Researcher: The target is a bacterial HPt domain-containing protein: MDASSNAKVQPGKIVTRIDEIDTTIEVRFSDPVDPVMLSQFLSLGEVAADQLDQLAEVGHTLKNAQRCVTTADKSALDALAQQLTHSALKIGAPKLLSSAIEIQGLARIGDFRTAAELLGRMEVELVEVRAHYS

The starting design is a nanobody: QVQLVESGGGLVQPGGSLRLSCAASGFNLNDYIIYWVRQAPGKGPEWLSHMVVRFDITKYTDSVKGRFTISRDNAKNTLYLQMNSLKPDDTAVYYCVANPLILIPPYYWGQGTQVTVSS

The two are predicted to dock like this:
Amino acid sequence: MDASSNAKVQPGKIVTRIDEIDTTIEVRFSDPVDPVMLSQFLSLGEVAADQLDQLAEVGHTLKNAQRCVTTADKSALDALAQQLTHSALKIGAPKLLSSAIEIQGLARIGDFRTAAELLGRMEVELVEVRAHYS
Amino acid sequence: QVQLVESGGGLVQPGGSLRLSCAASGFNLNDYIIYWVRQAPGKGPEWLSHMVVRFDITKYTDSVKGRFTISRDNAKNTLYLQMNSLKPDDTAVYYCVANPLILIPPYYWGQGTQVTVSS
């Protein structure tokens, strides 16, 4: 999948029972920020982030990712998607997290058209997160 | 030693079901993002779905949404892909791929399991 073919290298049906919506993350995370997700991120030993700095970083990274899409730069887009994943974790944003992970997958298969559309939706998701922290 | 091993592939008729397993050893799935990817003969790879295991966040590509479901068994450190309403177009080698959630690569790939849907 990834051109690098890296050396090697994965509960229950909790979602179906608790939420009654087994696979739709958008319904489960109706708020742009999930305090449980943010709390669990900190339990991984990470330091609490300045959310305003992270929001600015996400904005900058989304702009850079759009440029990578127009130049079809797979490795740069993959790296920027990793950055977006980490920023989304730091600000507790499940929609941005899921979208960043999808961008990474799209970069690996070279689907830049779908990636461009998703990056546009991520701009809207970012507005929702900024409103939460304002 | 870190490994991902897929199993559960096979031959099935259209409309049938299969459950693929992705068993991890040497690392805890809870710290990873798991992707399911497939590659049909003569085609490029296709991302199907991912799960952020710690948060139970899942997402699926439109072509499998509603037919495929990821689940996990923490005690066995294993993810499953339940595939229902299978179509001939689902014929492919299926891989699970593990990315660390926080840490930087390496990514871990399984060896792949063949799924063939034909009458």

How does it sit?

Modeller: Every structure and binding outcome here is computed, not measured. The nanobody lies mostly against helices. Its Ile33, Tyr35 and His50 surround target Ile101, its Phe55 rests in a largely hydrophobic patch, and its Lys59 pairs with target Glu102. CDR3 reaches target Phe41, His86 and Arg108, while framework Pro45 and Trp47 meet target Ile109 and Glu102 respectively.

Researcher: Take that as the incumbent, the best nanobody so far, and change isoleucine 57 to valine, threonine 58 to tyrosine and lysine 59 to asparagine. Ile57 touches target Pro94, Thr58 has no steady partner, and Lys59 makes that salt bridge. Is the variant a weaker or stronger partner?

Modeller: Weaker, the prediction says, with no reliable pose. Losing the charge pair may contribute, but the substitutions cannot be separated.

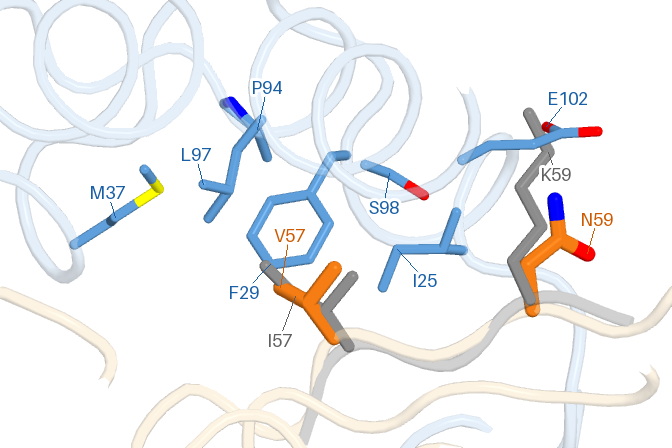
Isoleucine 57 to valine and lysine 59 to asparagine, overlaid on the earlier pose near target Pro94 and Glu102, with old side chains gray, new ones orange and target residues blue. Dashes in these pictures mark polar contacts in a single prediction; the text follows the consensus of the predictions, so the two can differ.

Researcher: Aspartate 31 to histidine alters a CDR1 residue without steady target contact. Keep or toss?

Modeller: Toss; predicted binding worsens greatly. The nanobody's placement becomes uncertain, and the contacts do not explain why.

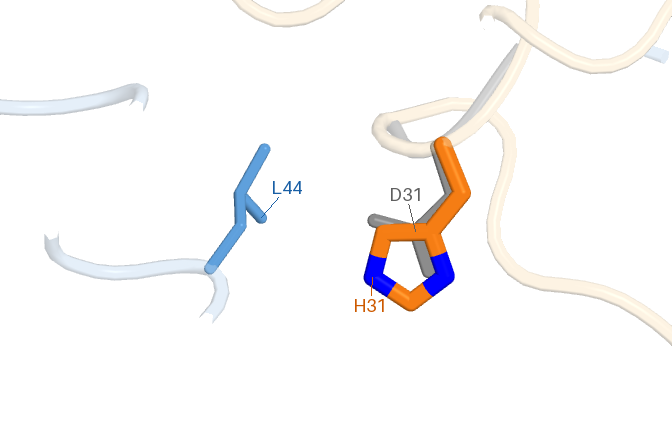
Aspartate 31 to histidine, overlaid on the earlier pose near target Leu44.

Researcher: Consider arginine 54 to lysine, aspartate 56 to lysine, valine 97 to glutamine and leucine 101 to alanine. Only Arg54 and Leu101 have steady partners, target Leu44 and Leu89. Harmful or helpful?

Modeller: Very harmful, as modelled, and no clear pose emerges. Alanine could give up hydrophobic contact, though any of the four might be responsible.

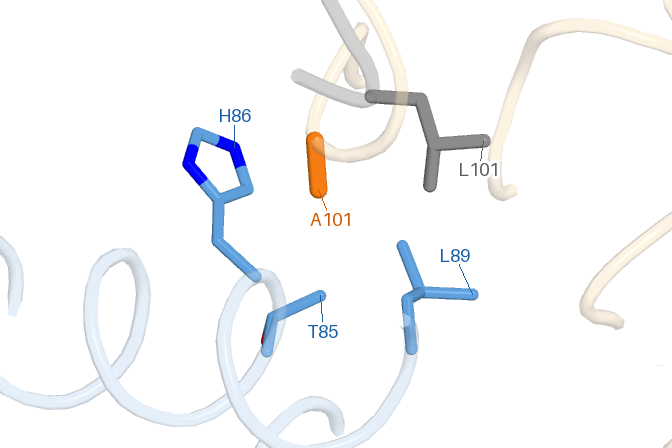
Leucine 101 to alanine beside target Thr85, His86 and Leu89.

Researcher: Take isoleucine 34 to valine, asparagine 99 to aspartate, proline 106 to isoleucine and tyrosine 107 to threonine. Asn99 hydrogen-bonds to target Gln104 and Arg108, Tyr107 lies against that arginine, and the others lack steady contacts. Your verdict: tighter, looser or the same?

Modeller: About the same in prediction, so the incumbent stays. Asp99 forms a salt bridge with target Arg108, which Thr107 only grazes. The pose shifts: Leu103 gains target Gln82 and His86, Phe55 loses target Leu97, and Ile102 loses its backbone hydrogen bond to target His86. Gains and losses may cancel.

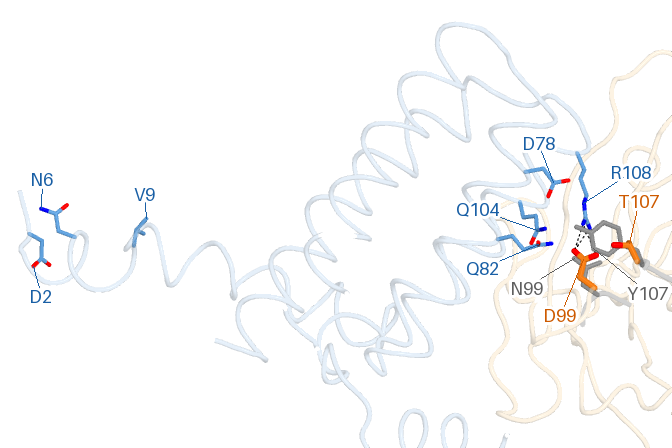
Asparagine 99 to aspartate and tyrosine 107 to threonine near target Gln104 and Arg108.

Researcher: Now tyrosine 35 to leucine, valine 52 to tryptophan, lysine 59 to arginine and proline 100 to valine. Tyr35 contacts target Ile101 and Gln104, Val52 target Leu97, and Lys59 target Glu102; Pro100 has no regular partner. Frankly, is this bad news?

Modeller: Yes, computed binding suffers badly, with no dependable pose. Arginine keeps the charge, so crowding by tryptophan or losing the tyrosine are plausible causes.

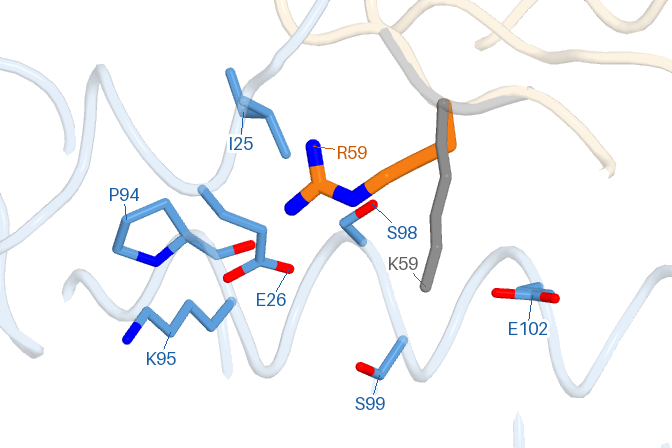
Lysine 59 to arginine, overlaid on the earlier pose near target Ser98 and Glu102.

Researcher: His50 touches target Ser98, Ile101 and Glu102, Leu101 touches target Leu89, and Thr58 touches nothing consistently. Tighter or looser after histidine 50 to leucine, threonine 58 to serine and leucine 101 to phenylalanine?

Modeller: Far looser, by prediction, and the placement is unresolved. Leucine may suit histidine's polar neighbours poorly, or phenylalanine may not fit.

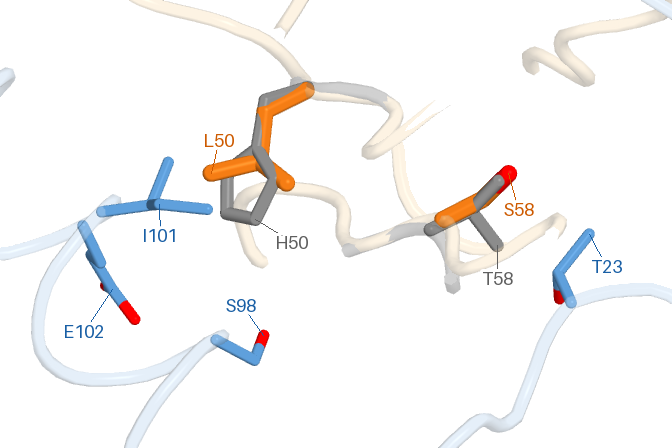
Histidine 50 to leucine and threonine 58 to serine, overlaid on the earlier pose near target Ser98, Ile101 and Glu102.

Researcher: Try tyrosine 35 to phenylalanine, lysine 59 to glutamine, valine 97 to asparagine and tyrosine 108 to leucine. The first two bond to target Gln104 and Glu102; the others have no stable contact. A weaker or stronger partner?

Modeller: Weaker, as computed, without a trustworthy pose. Removing both a hydrogen-bonding hydroxyl and a positive charge could account for it.

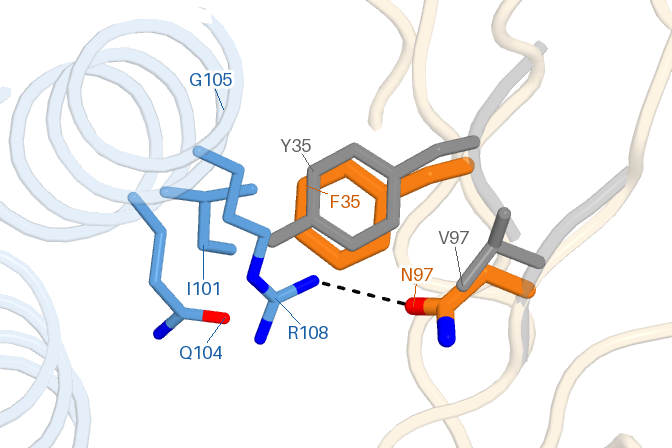
Tyrosine 35 to phenylalanine and valine 97 to asparagine near target Ile101, Gln104 and Arg108.

Researcher: Aspartate 56 to glycine removes a CDR2 side chain with no steady partner. Keep or toss?

Modeller: Either; predicted binding is about unchanged, and the incumbent stays. In a shifted pose, Gly56 just brushes target Thr24 and Ile25. The aspartate seems dispensable.

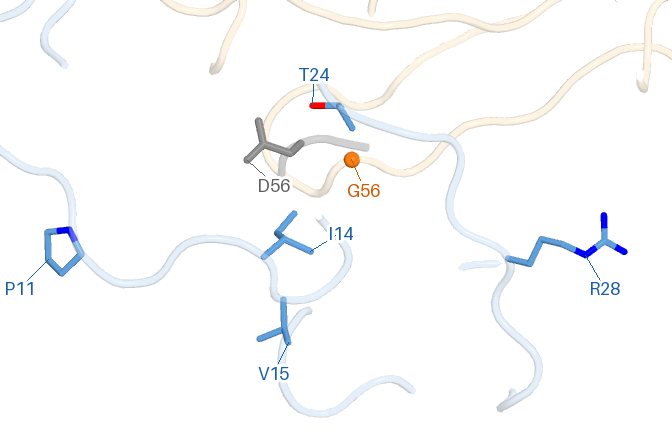
Aspartate 56 to glycine with target Thr24 and Arg28.

Researcher: Arg54 meets target Leu44, Phe55 meets target Met37, Gln40, Leu89 and Leu97, and Leu101 shares target Leu89. Are arginine 54 to leucine, phenylalanine 55 to glutamate and leucine 101 to isoleucine harmful or helpful?

Modeller: Severely harmful in the model, leaving no convincing pose. A carboxylate is costly to bury among hydrophobic residues, making Glu55 the leading suspect.

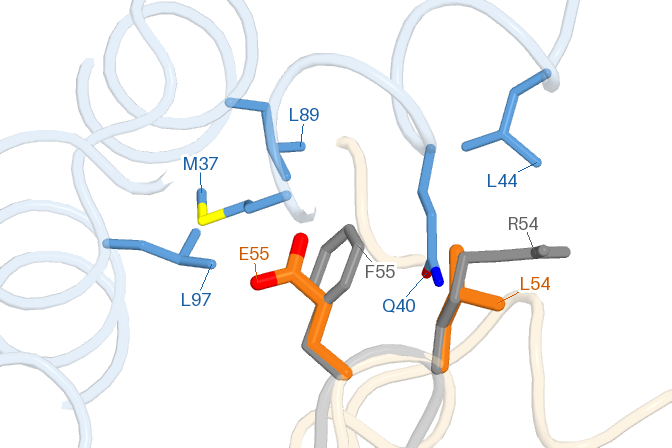
Phenylalanine 55 to glutamate and arginine 54 to leucine, overlaid on the earlier pose near target Met37, Leu44 and Leu89.

Researcher: Give a verdict on phenylalanine 55 to arginine, lysine 59 to leucine and leucine 101 to asparagine. The originals contact that same patch, target Glu102 and target Leu89 respectively.

Modeller: Much looser binding is predicted, with uncertain placement. Polar groups replace hydrophobic ones while the salt bridge loses its lysine, probably a mismatch in both places.

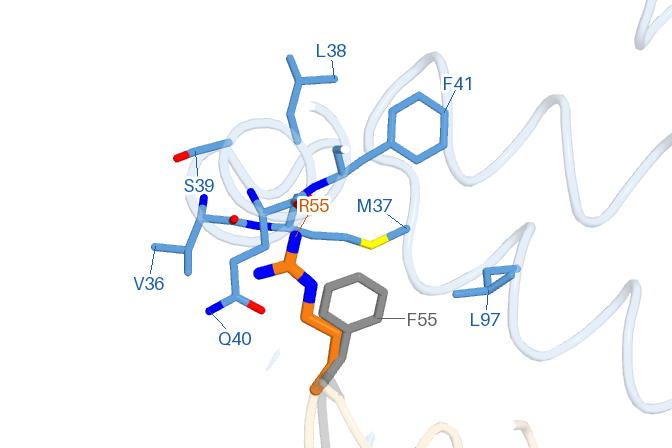
Phenylalanine 55 to arginine, overlaid on the earlier pose near target Met37, Gln40 and Leu97.

Researcher: Take asparagine 30 to leucine, aspartate 31 to histidine, arginine 54 to leucine and isoleucine 104 to tyrosine. The first two lack steady contacts, Arg54 meets target Leu44, and Ile104 grazes target Gln82 and His86. Is this bad news?

Modeller: No, good news: predicted binding rises, and this becomes the incumbent. Tyr104 rests against target Gln82, Leu54 keeps target Leu44, His31 brushes it, and Leu30 remains unengaged. The pose shifts, and Asn99 loses its hydrogen bond to target Gln104. Tyrosine's broader surface may help, though nothing isolates it. His31 was damaging alone, so its effect apparently depends on context.

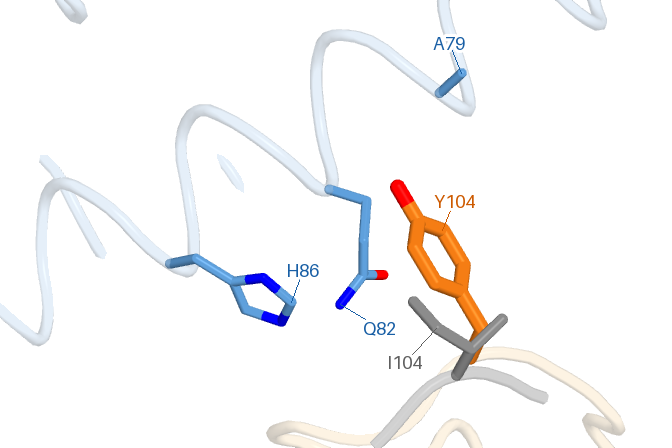
Isoleucine 104 to tyrosine beside target Ala79, Gln82 and His86.

Researcher: Here Phe55 holds its patch and makes a backbone hydrogen bond with target Arg28. Ile57 touches target Phe29, and Ile102 contacts target Phe41, Leu44, Glu46 and His86. Tighter or looser after phenylalanine 55 to tyrosine, isoleucine 57 to glutamate and isoleucine 102 to methionine?

Modeller: Far looser, as computed, with no reliable pose. Adding a hydroxyl and a charge against hydrophobic surfaces may be the problem.

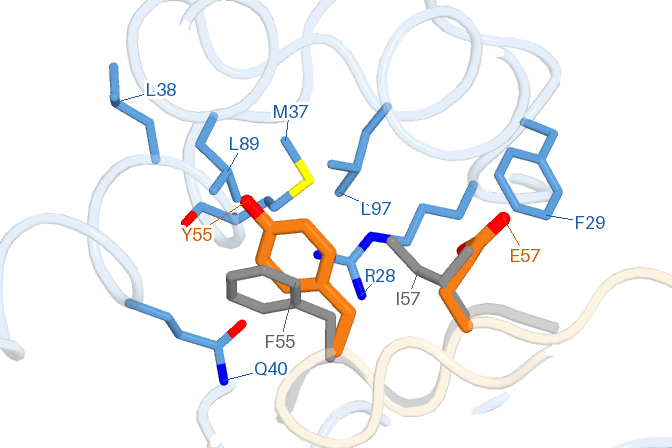
Phenylalanine 55 to tyrosine and isoleucine 57 to glutamate, overlaid on the earlier pose near target Phe29, Met37 and Leu97.

Researcher: Ile33 sits against target Ile101. Does isoleucine 33 to valine make a weaker or stronger partner?

Modeller: Stronger, the model suggests, and it carries forward. Val33 keeps that contact. As the pose shifts, Val37 gains target Ile109, Val52 target Ile101, and Asn99 packing against target Arg108, although Ile102 leaves target Leu44 and Glu46. The smaller side chain may let its neighbours settle closer.

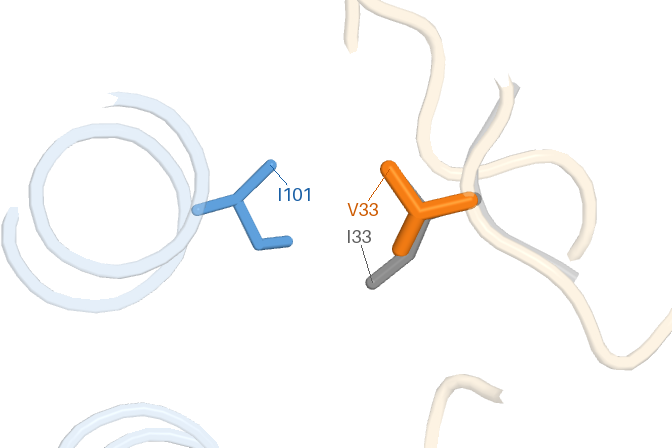
Isoleucine 33 to valine beside target Ile101.

Researcher: Tyr35 now lies against target Ile101 and Gly105, hydrogen-bonding to the former's backbone. Tyrosine 35 to isoleucine: keep or toss?

Modeller: Toss; modelled binding worsens. Ile35 finds no steady partner, and the shifted pose loses Asn99's packing against target Arg108 and a hydrogen bond from Tyr104 to target Asp78. Tyrosine's reach and hydroxyl probably both matter.

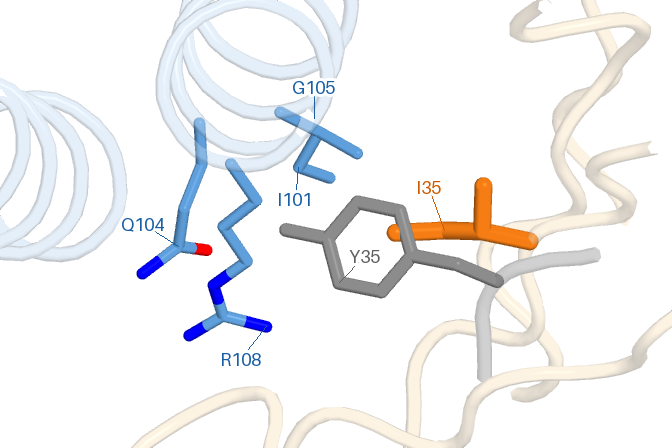
Tyrosine 35 to isoleucine near target Ile101 and Gly105.

Researcher: Leu54 now skims target Gln40 and Leu44, Phe55 occupies its patch, and Lys59 pairs with target Glu102. Are leucine 54 to tyrosine, phenylalanine 55 to valine and lysine 59 to tyrosine harmful or helpful?

Modeller: Very harmful, by prediction, and no clear pose remains. Valine probably underfills the patch, and tyrosine cannot replace the salt bridge.

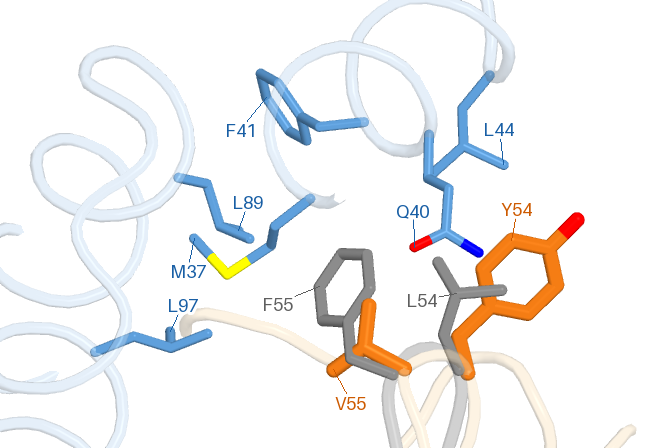
Phenylalanine 55 to valine and leucine 54 to tyrosine, overlaid on the earlier pose near target Met37, Leu44 and Leu89.

Researcher: Ile102 touches target Phe41 and makes a backbone hydrogen bond with target His86. Your verdict on isoleucine 102 to leucine: tighter, looser or the same?

Modeller: Tighter, as predicted, giving a new incumbent. Leu102 keeps both interactions, while the packing that Val37, Val52 and Asn99 had gained disappears. The contacts do not explain the improvement.

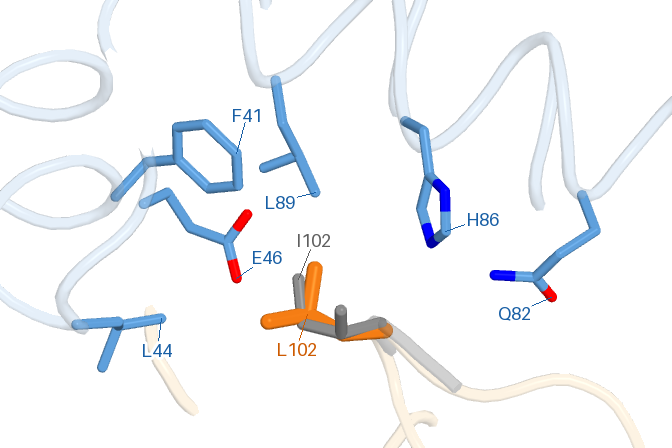
Isoleucine 102 to leucine near target Phe41 and His86.

Researcher: Consider valine 52 to isoleucine, aspartate 56 to asparagine and leucine 103 to lysine. Val52 hardly reaches target Leu97 and Ile101, Asp56 has no regular partner, and Leu103 grazes target Gln82 and His86. Bad news for binding?

Modeller: No, predicted binding rises, and all three are kept. Ile52 packs against target Leu97 and Ile101, Asn56 stays unengaged, and Lys103 brushes target Gln82. The pose shifts, bringing Leu30 onto target Asp22, Thr23 and Thr24, while Phe55 loses target Gln40 and Leu102 loses target Phe41. Isoleucine's extra carbon may fill a gap, but the credit belongs to the set.

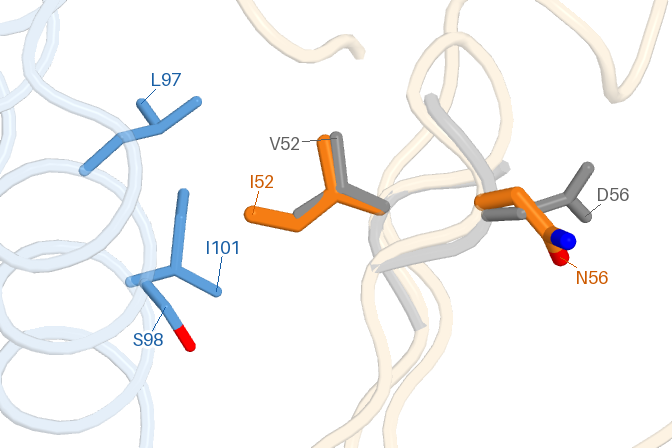
Valine 52 to isoleucine and aspartate 56 to asparagine near target Leu97 and Ile101, with the old binder overlaid on the new pose.

Researcher: Which design is best overall?

Modeller: That incumbent, predicted to bind far better than the start. It carries Leu30, His31, Val33, Ile52, Leu54, Asn56, Leu102, Lys103 and Tyr104: QVQLVESGGGLVQPGGSLRLSCAASGFNLLHYVIYWVRQAPGKGPEWLSHMIVLFNITKYTDSVKGRFTISRDNAKNTLYLQMNSLKPDDTAVYYCVANPLLKYPPYYWGQGTQVTVSS

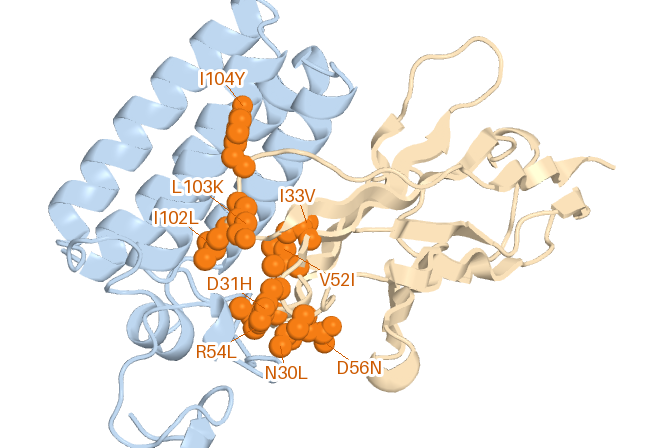
The final complex, with the target pale blue, the binder pale orange and side chains that differ from the start as orange spheres.

Researcher: What does this target want from a binder?

Modeller: The predictions favor closely fitted hydrophobic side chains. In the confidently modelled final interface, Val33, Tyr35 and Ile52 gather around target Ile101. Phe55 meets target Ile25, Val27, Met37, Phe41, Leu89 and Leu97, while Leu54 and Leu102 share target Ile18, and Ile57 covers target Val27 and Phe29. Single substitutions support valine at binder position 33, tyrosine at 35 and leucine at 102, each over isoleucine.

Around that core, they favor polar and aromatic partners: Lys59 for target Glu102, His50 for target Ser98, Asn99 and Tyr107 for target Arg108, and Tyr104 along target Asp78, Ala79 and Gln82.

They argue against shortening Tyr35, putting charge into the hydrophobic patch, or replacing the binder's Phe55, Lys59 or Leu101. Every variant altering those last three has weaker predicted binding, although each also carries other substitutions.